Q: An aspartate stands out among the leucines and phenylalanines of a mostly helical site on an Hpt domain-containing protein from Oceanospirillaceae. What suits such a surface?

The target sequence is: MSTALASLKADFAATIGSVLNLDTMERLLEDTSIDFLPSLIEVFEAESAQRVENIQKNLAEKDYAALSVEAHSLKGTSATFGAEALRSLSEKIEKSAKTGDYDLVDSLVPEVPAKLEAVLDALQQFSAKLNA

The starting minibinder, of 91 residues, is: SDEDEIDLEEFGLEVLEGWAEEDPSFEILVNLVKHFILKHRRVLKRSDRIREAFKREFRQFLKDNKGGGLFDLLEELRKVLRKNRKAIEAQ

Here is the predicted structure of the unmutated complex.
């Protein structure tokens, strides 16, 4: 498992590595397995899509407490895959919602869908390369 | 070998298996926990301290997060391994 990832890291660095921390991904696969990766990605896709939908609904309803809870969860799952940009954005949203900086929340939430799509695309490419 | 075998029943997986009988969406959680135990079985068998820490975090997750997300459980189990890394590497 780790040997397969090590041999692919050079190929991944300029594309996937700009979205996913490849050392974090290596540690994840070492703790779980390459065989479990498709299941982890499937769960991530479903959970993150639901959380973004919830965040957008919470924003429309001005439910910033619920929004902060959802952002906290998205931060955690983003960290699991080393998706640093999405993790950092989620953290800013969480903290801004908690401290009452709602103008900042309003400006940050629209960035979430594009960053999530970048993570999902990178995860699919990562999985495809490991399975090739 | 017999020395590498680990008793999955010791970890209380019957709670998760019961959840999965009632709601099949829990099956991936069952598989994750079994996979983690089996992947790290030598450390868990050789270190009572690490094994009991693993069981304790798992049972706390079941108490606090029934129906919770896979990634929350995964992170708690990974923390047990990280907290005990020096003991693992010294073995």
């Amino acid at each position: 498992m780790s040997t397969a990832l090590a041999s692919l890291k050079a190929d991944f660095a300029a594309t996937i590595g700009s979205v996913l921390n490849l050392d974090t991904m290596e540690r994840l696969l070492e703790d779980t397995s390459i065989d479990f990766l498709p299941s982890l990605i499937e769960v991530f896709e479903a959970e993150s899509a639901q959380r973004v939908e919830n965040i957008q609904k919470n924003l429309a309803e001005k439910d910033y407490a619920a929004l902060s809870v959802e952002a906290h969860s998205l931060k955690g799952t983003s960290a699991t895959f080393g998706a640093e940009a999405l993790r950092s954005l989620s953290e800013k949203i969480e903290k801004s919602a908690k401290t009452g900086d709602y103008d900042l929340v309003d400006s940050l939430v629209p960035e979430v869908p594009a960053k999530l799509e970048a993570v999902l695309d990178a995860l699919q490419q990562f999985s495809a390369k490991l399975n090739a | 070998s017999d020395e590498d075998e680990i008793d999955l029943e010791e970890f209380g997986l019957e709670v998760l298996e019961g959840w999965a009988e009632e709601d099949p969406s829990f099956e991936i959680l069952v598989n994750l926990v079994k996979h983690f135990i089996l992947k790290h079985r030598r450390v868990l068998k050789r270190s009572d301290r690490i094994r009991e820490a693993f069981k304790r975090e798992f049972r706390q997750f079941l108490k606090d997060n029934k129906g919770g997300g896979l990634f929350d459980l995964l992170e708690e189990l990974r923390k047990v391994l990280r907290k005990n890394r020096k003991a693992i590497e010294a073995q």

A: Every structure and outcome here comes from a prediction model, and real binding may differ. Each design mutates the template, meaning the best binder so far.

Q: What does p.Phe71Trp do?

A: Phe71, on binder helix 4, rests against target Leu40, Val43, Phe44, Thr77, Thr80 and Phe81. The design is predicted to bind worse. No reliable pose emerges, but the larger ring may fit this mostly nonpolar pocket poorly.

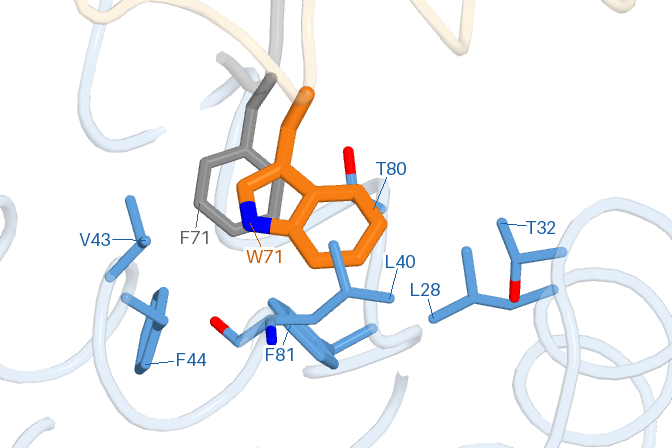
Here p.Phe71Trp is overlaid on the template's pose, with the old side chain gray, the new one orange and target residues, including Leu40, Phe44 and Phe81, blue. Each close-up shows one of several predicted models, with close polar atoms joined by dashes; the text counts only contacts that most of the models share.

Q: And p.Arg78Ser?

A: Arg78, also on binder helix 4, touches target Leu28 and forms a salt bridge with target Asp31. Serine underperforms in silico. Its placement is uncertain, though so short a side chain would probably lose both contacts.

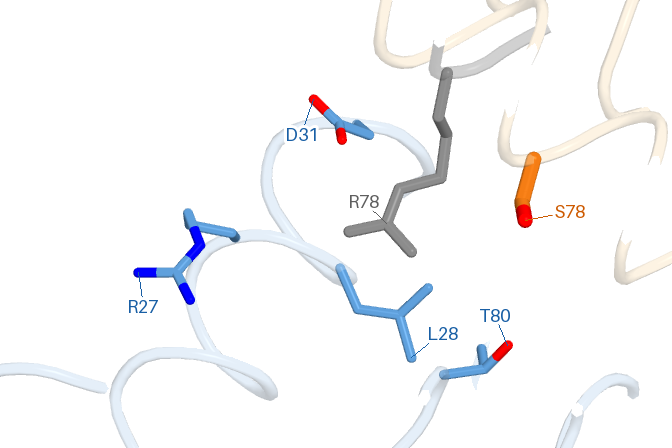
The p.Arg78Ser mutation is laid onto the template's pose near target Leu28 and Asp31.

Q: What about p.Phe71Asn?

A: This removes the ring lying between target Phe44, Phe81 and their neighbours. The design is predicted to bind far worse and cannot be placed with confidence. A small polar amide presumably leaves the pocket unfilled.

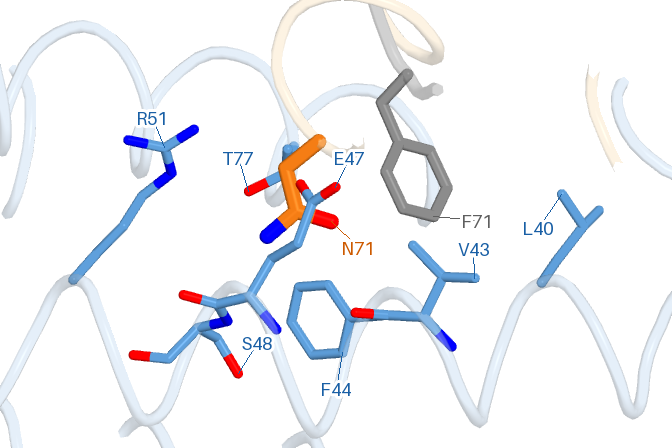
An overlay on the template's pose shows p.Phe71Asn by target Val43, Phe44 and Thr77.

Q: How does p.Gly69Tyr fare?

A: Gly69, in a binder loop, only grazes target Glu47. The mutation underperforms in silico, so the starting design remains the template. There is no dependable pose to explain this; the loop may need glycine's flexibility or small size.

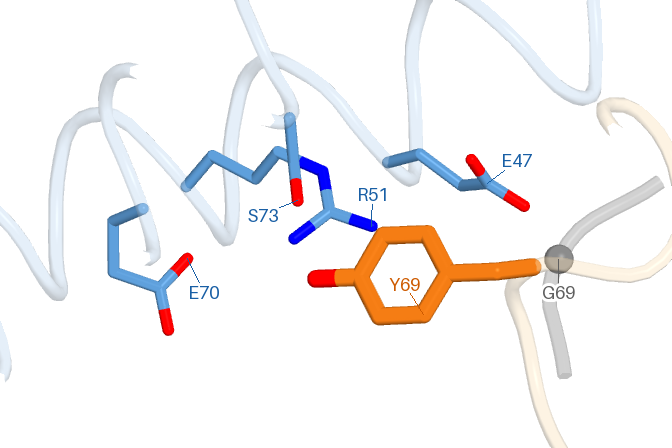
The template's pose carries an overlay of p.Gly69Tyr near target Glu47 and Arg51.

Q: What happens with p.Arg78Leu?

A: It replaces the arginine that meets target Leu28 and Asp31. This design is predicted to bind better and becomes the template. Leucine keeps the Leu28 contact without the salt bridge, while binder Arg82 now touches target Asp31, and binder Arg85 meets target Glu30 and hydrogen-bonds to its backbone. Those arginines may more than compensate for the lost charge pair.

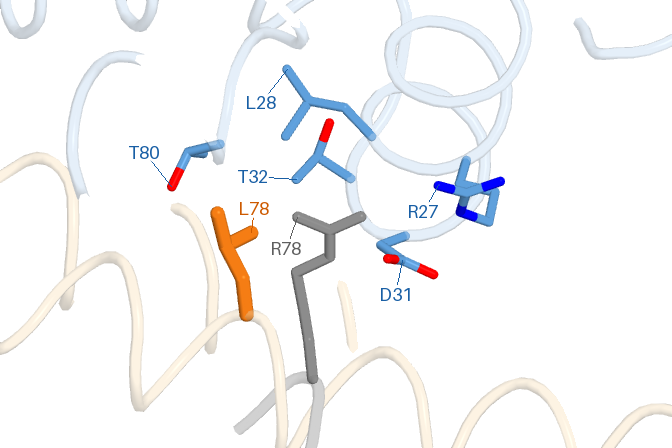
The p.Arg78Leu mutation appears with target Leu28, Asp31 and Thr32.

Q: And p.Ser25Asn + p.Leu70Phe?

A: Ser25, on binder helix 2, has no consistent partner, and Leu70, on helix 4, touches target Val43. The pair outperforms the template by a wide margin in silico and is carried forward. Asn25 reaches target Val43, and Phe70 covers target Leu40 as well as Val43. Binder Leu78 gains target Asp31, while binder Ile28 leaves target Leu40 and Val43, and binder Arg85 stops packing against target Glu30. The ring plausibly covers the nonpolar patch better, but neither mutation can be credited alone.

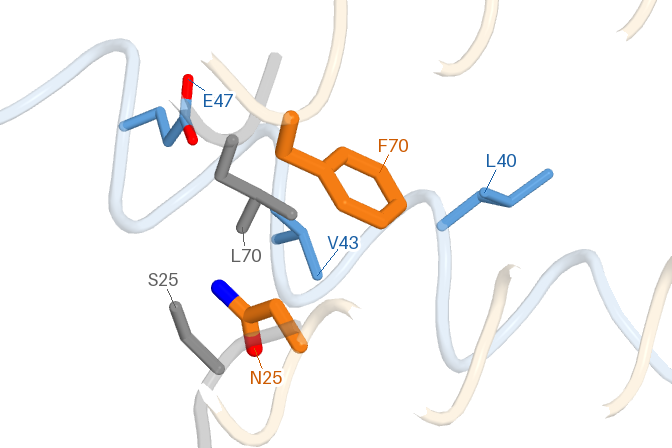
Both mutations of p.Ser25Asn + p.Leu70Phe are drawn with target Leu40, Val43 and Glu47.

Q: What does p.Arg82Tyr do?

A: Binder Arg82 forms a salt bridge with target Asp31 and lies against the like-charged target Arg27. The design is predicted to bind far worse. Tyrosine touches both residues but carries no charge, which suggests that the salt bridge is worth more than relief from repulsion.

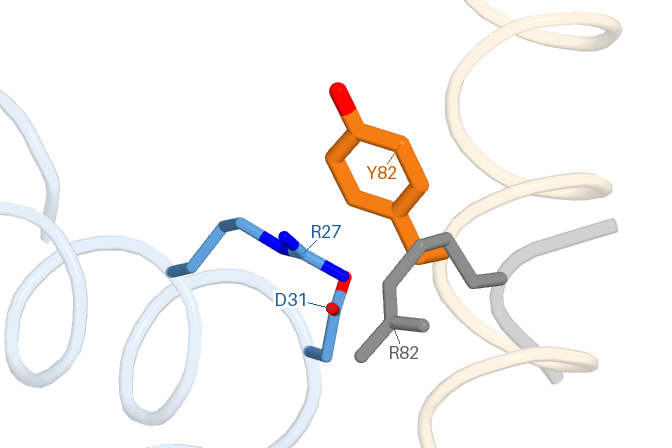
Target Arg27 and Asp31 are shown beside p.Arg82Tyr.

Q: How about p.Leu32Asp + p.Phe70Val?

A: Leu32, on binder helix 2, sits against target Thr32 and Phe36, and binder Phe70 against target Leu40 and Val43. In silico, the pair underperforms badly. Asp32 hydrogen-bonds to target Thr32 but loses Phe36, and Val70 merely brushes target Val43 and Glu47. Lost nonpolar packing at either position could be responsible, despite gains elsewhere that include a salt bridge from binder Arg85 to target Glu30.

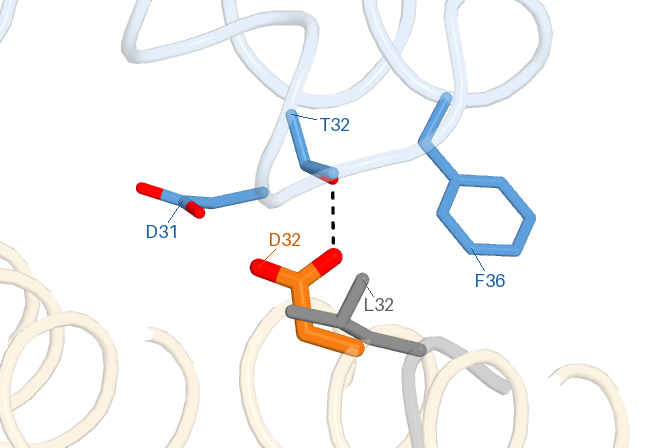
This view shows p.Leu32Asp with target Asp31, Thr32 and Phe36.

Q: What does p.Phe71Trp do on this template?

A: Binder Phe71 now contacts target Val43, Phe44, Glu47, Thr77, Thr80 and Phe81. Tryptophan is again predicted to bind worse. It keeps the other partners and hydrogen-bonds to Glu47, so the contacts do not explain the decline.

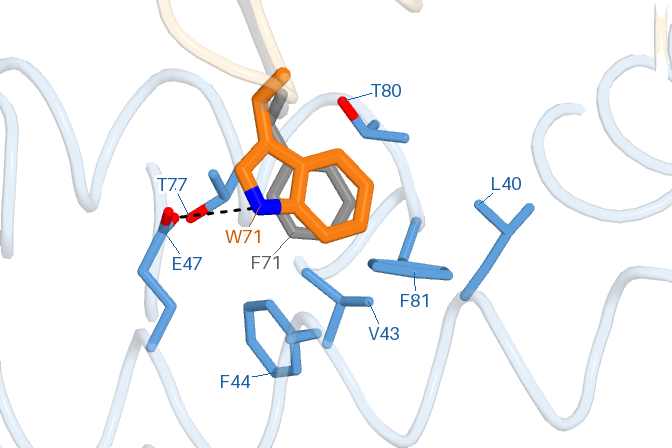
Target residues around p.Phe71Trp include Phe44, Glu47 and Phe81.

Q: And p.Ile28Leu + p.Phe71Asn?

A: Ile28, on binder helix 2, touches target Ser39, while binder Phe71 occupies the pocket. The design underperforms heavily in silico and has no trustworthy pose. Asn71 was very costly by itself earlier, so it could account for this without Leu28.

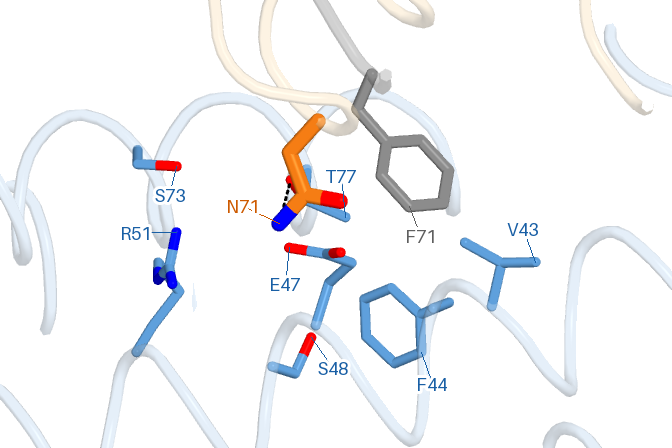
The p.Phe71Asn mutation is seen with target Val43, Phe44 and Glu47.

Q: What comes of p.Asn25Asp + p.Glu75Asp?

A: Binder Asn25 contacts target Val43, and Glu75, on binder helix 4, skims target Thr80. Predicted binding is about the same, and the template stays. Asp25 keeps its contact and Asp75 hydrogen-bonds to target Thr80, a bond that may do little more than replace one with water.

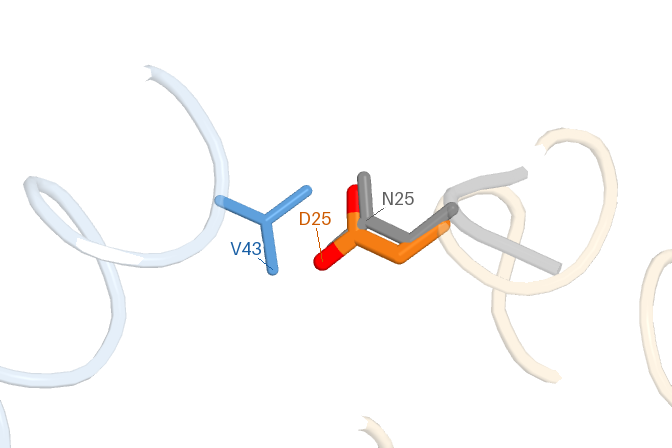
Target Val43 is drawn next to p.Asn25Asp.

Q: What about p.Leu32Ser?

A: Binder Leu32 spans target Thr32 and Phe36. With serine, the design is predicted to bind far worse. Ser32 retains only Thr32, and binder His35 also loses target Phe36, although it gains target Ser33 and binder Ile28 gains target Leu40. As with aspartate at this position, uncovering the target's aromatic ring is a likely cost.

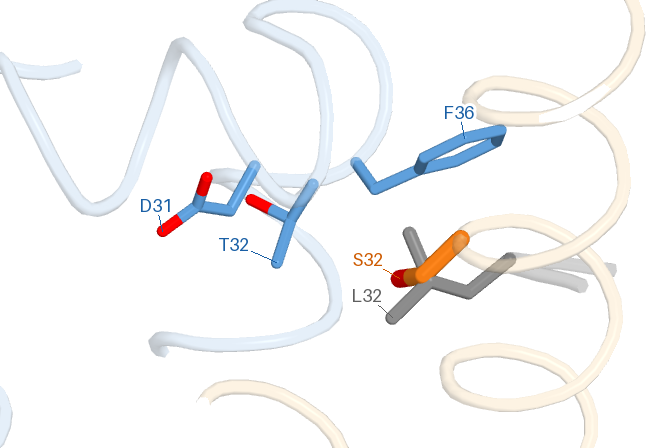
The close-up shows p.Leu32Ser by target Thr32 and Phe36.

Q: And p.Leu78Arg, which restores the starting residue?

A: In this template, binder Leu78 touches target Asp31. Arginine outperforms it in silico, and this design becomes the template. Arg78 lies along target Leu28, Asp31 and Thr32 and forms the salt bridge with Asp31. Binder His35 gains target Ser33, binder Leu74 gains target Leu40, and binder Arg82 is no longer close to the charge of target Arg27. The earlier preference is reversed, perhaps because Asn25 and Phe70 change how the binder sits.

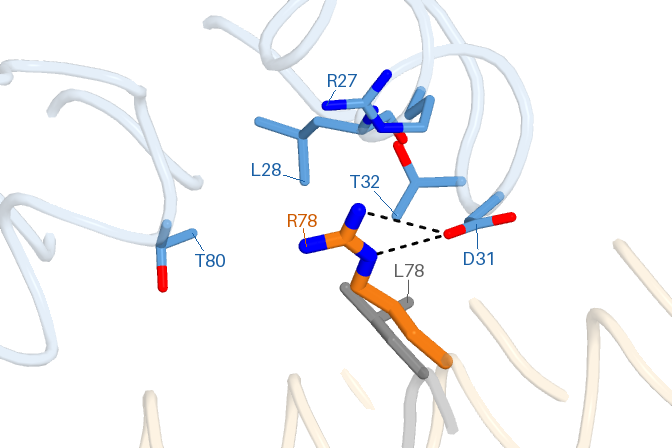
The p.Leu78Arg mutation is shown among target Leu28, Asp31 and Thr32.

Q: How does p.Phe71Leu fare?

A: The binder's ring touches target Val43, Phe44, Glu47, Thr77, Thr80 and Phe81. Leucine underperforms sharply in silico. Of those partners it keeps only Glu47 and Thr77, and binder Leu74 loses target Leu40. Being nonpolar is apparently not enough without the ring's reach and shape.

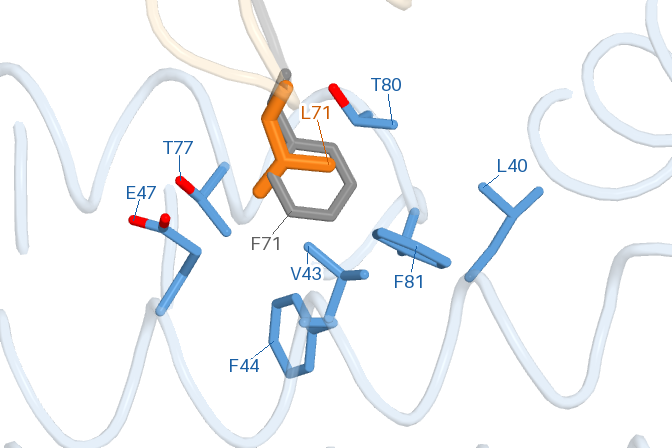
Target Phe44, Glu47, Thr77 and Phe81 are drawn around p.Phe71Leu.

Q: What does p.Leu32Met + p.Phe71Asp do?

A: Binder Leu32 meets target Thr32 and Phe36, and binder Phe71 fills the pocket. The design is predicted to bind far worse, with no settled pose. A carboxylate in a nonpolar pocket beside target Glu47 is the likelier cause, but methionine's share cannot be separated.

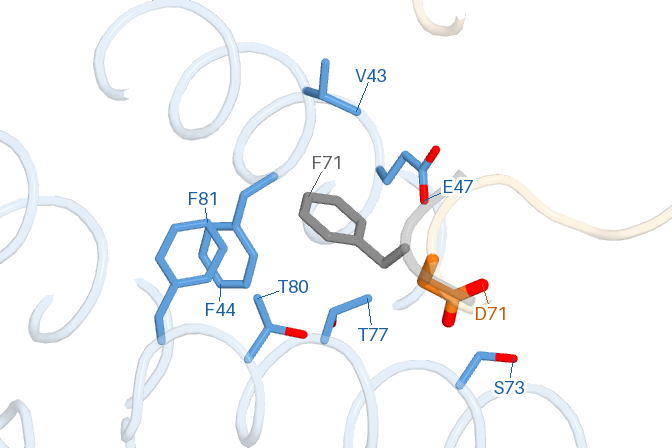
Laid onto the template's pose, p.Phe71Asp appears near target Phe44, Glu47 and Phe81.

Q: And p.Ile28Trp + p.Phe71Asn?

A: Binder Ile28 leans on target Ser39, and binder Phe71 on the pocket around target Phe44. This pair underperforms greatly in silico, and its contacts cannot be read reliably. Losing the pocket ring probably suffices, which leaves the effect of Trp28 unknown.

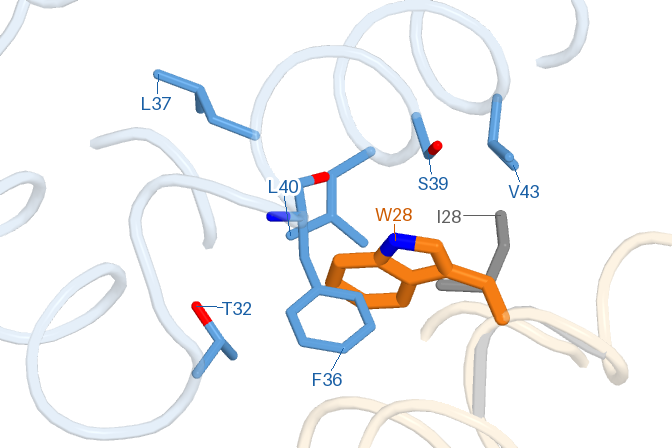
An overlay on the template's pose shows p.Ile28Trp with target Phe36, Ser39 and Leu40.

Q: What about p.Phe71Asn + p.Arg78Tyr?

A: These replace the binder's pocket ring and an arginine paired with target Asp31. The design is predicted to bind far worse. No convincing arrangement emerges; it presumably gives up both packing and a salt bridge, in unknown proportions.

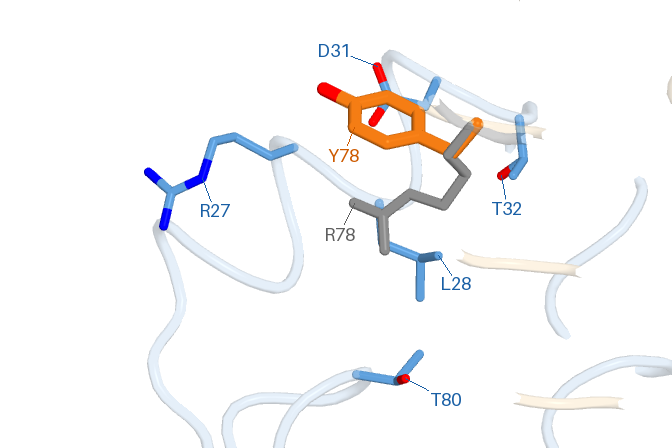
The p.Arg78Tyr mutation is overlaid on the template's pose near target Leu28 and Asp31.

Q: What does p.Asn25Asp do by itself?

A: Binder Asn25 rests on target Val43. The design is about level with the template in silico and is not kept. Asp25 holds the same contact while bringing its charge near target Glu47, apparently at little cost.

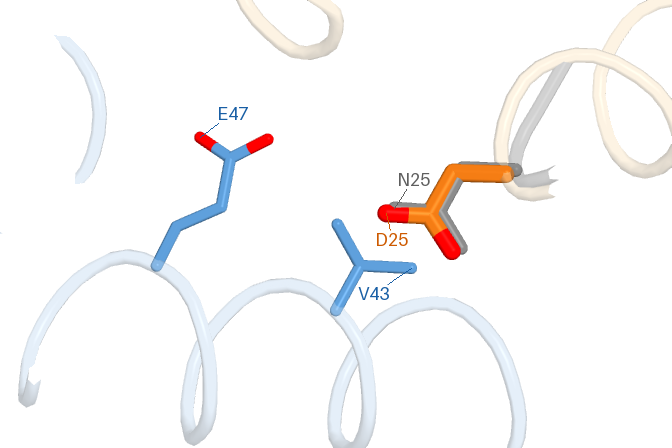
Target Val43 and Glu47 accompany p.Asn25Asp.

Q: And p.Leu32Ser + p.Arg85Val?

A: Binder Leu32 covers target Thr32 and Phe36, and Arg85, on binder helix 4, forms a salt bridge with target Asp31. Together the mutations underperform severely in silico. Ser32 hardly reaches target Asp31 and Thr32, and Val85 has no steady partner. Binder His35 and Leu74 also lose target Phe36 and Leu40, respectively. Ser32 alone was very costly earlier, so the price of the lost salt bridge is unclear.

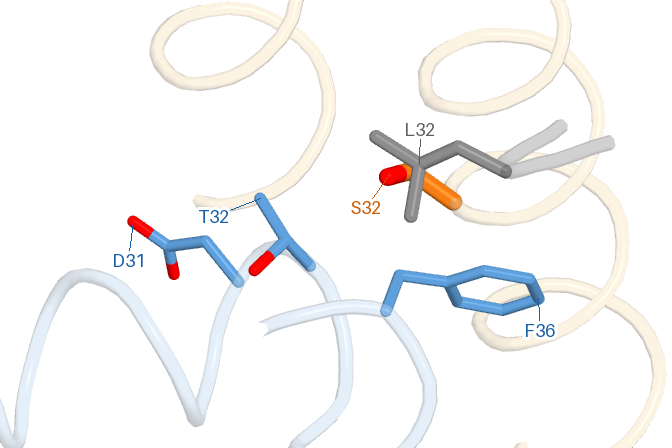
This view places p.Leu32Ser beside target Asp31, Thr32 and Phe36.

Q: Which design ranks highest overall?

A: The one that restores Arg78 and so differs from the start by p.Ser25Asn + p.Leu70Phe. It is predicted to bind far better than the start, with a confidently modelled interface.

Its sequence is: SDEDEIDLEEFGLEVLEGWAEEDPNFEILVNLVKHFILKHRRVLKRSDRIREAFKREFRQFLKDNKGGGFFDLLEELRKVLRKNRKAIEAQ

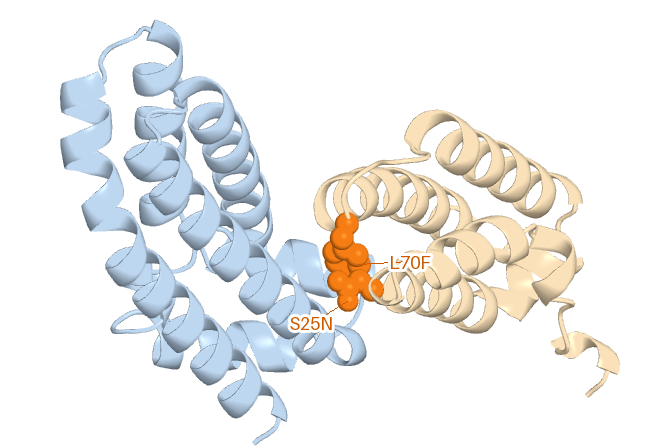
The whole complex shows the target in pale blue and the binder in pale orange, with the side chains from p.Ser25Asn + p.Leu70Phe as orange spheres.

Q: So what does this target want from a binder?

A: The predictions favor well-fitted nonpolar side chains on binder helices 2 and 4. Position 71 does best with phenylalanine, in the pocket around target Phe44 and Phe81. Binder Leu32, with Asn31 and His35, covers target Phe36. Binder Phe70 and Asn25 are favored as a pair over the patch formed by target Leu40 and Val43, and position 25 also tolerates aspartate.

They also favor positive charge around target Asp31, supplied by binder Arg78, Arg82 and Arg85. The case is clearest for Arg82, depends on the template for Arg78, and is not isolated for Arg85. On the binder, they argue against tryptophan, leucine or small polar residues at 71, small polar residues at 32, serine at 78, and tyrosine at 69 or 82.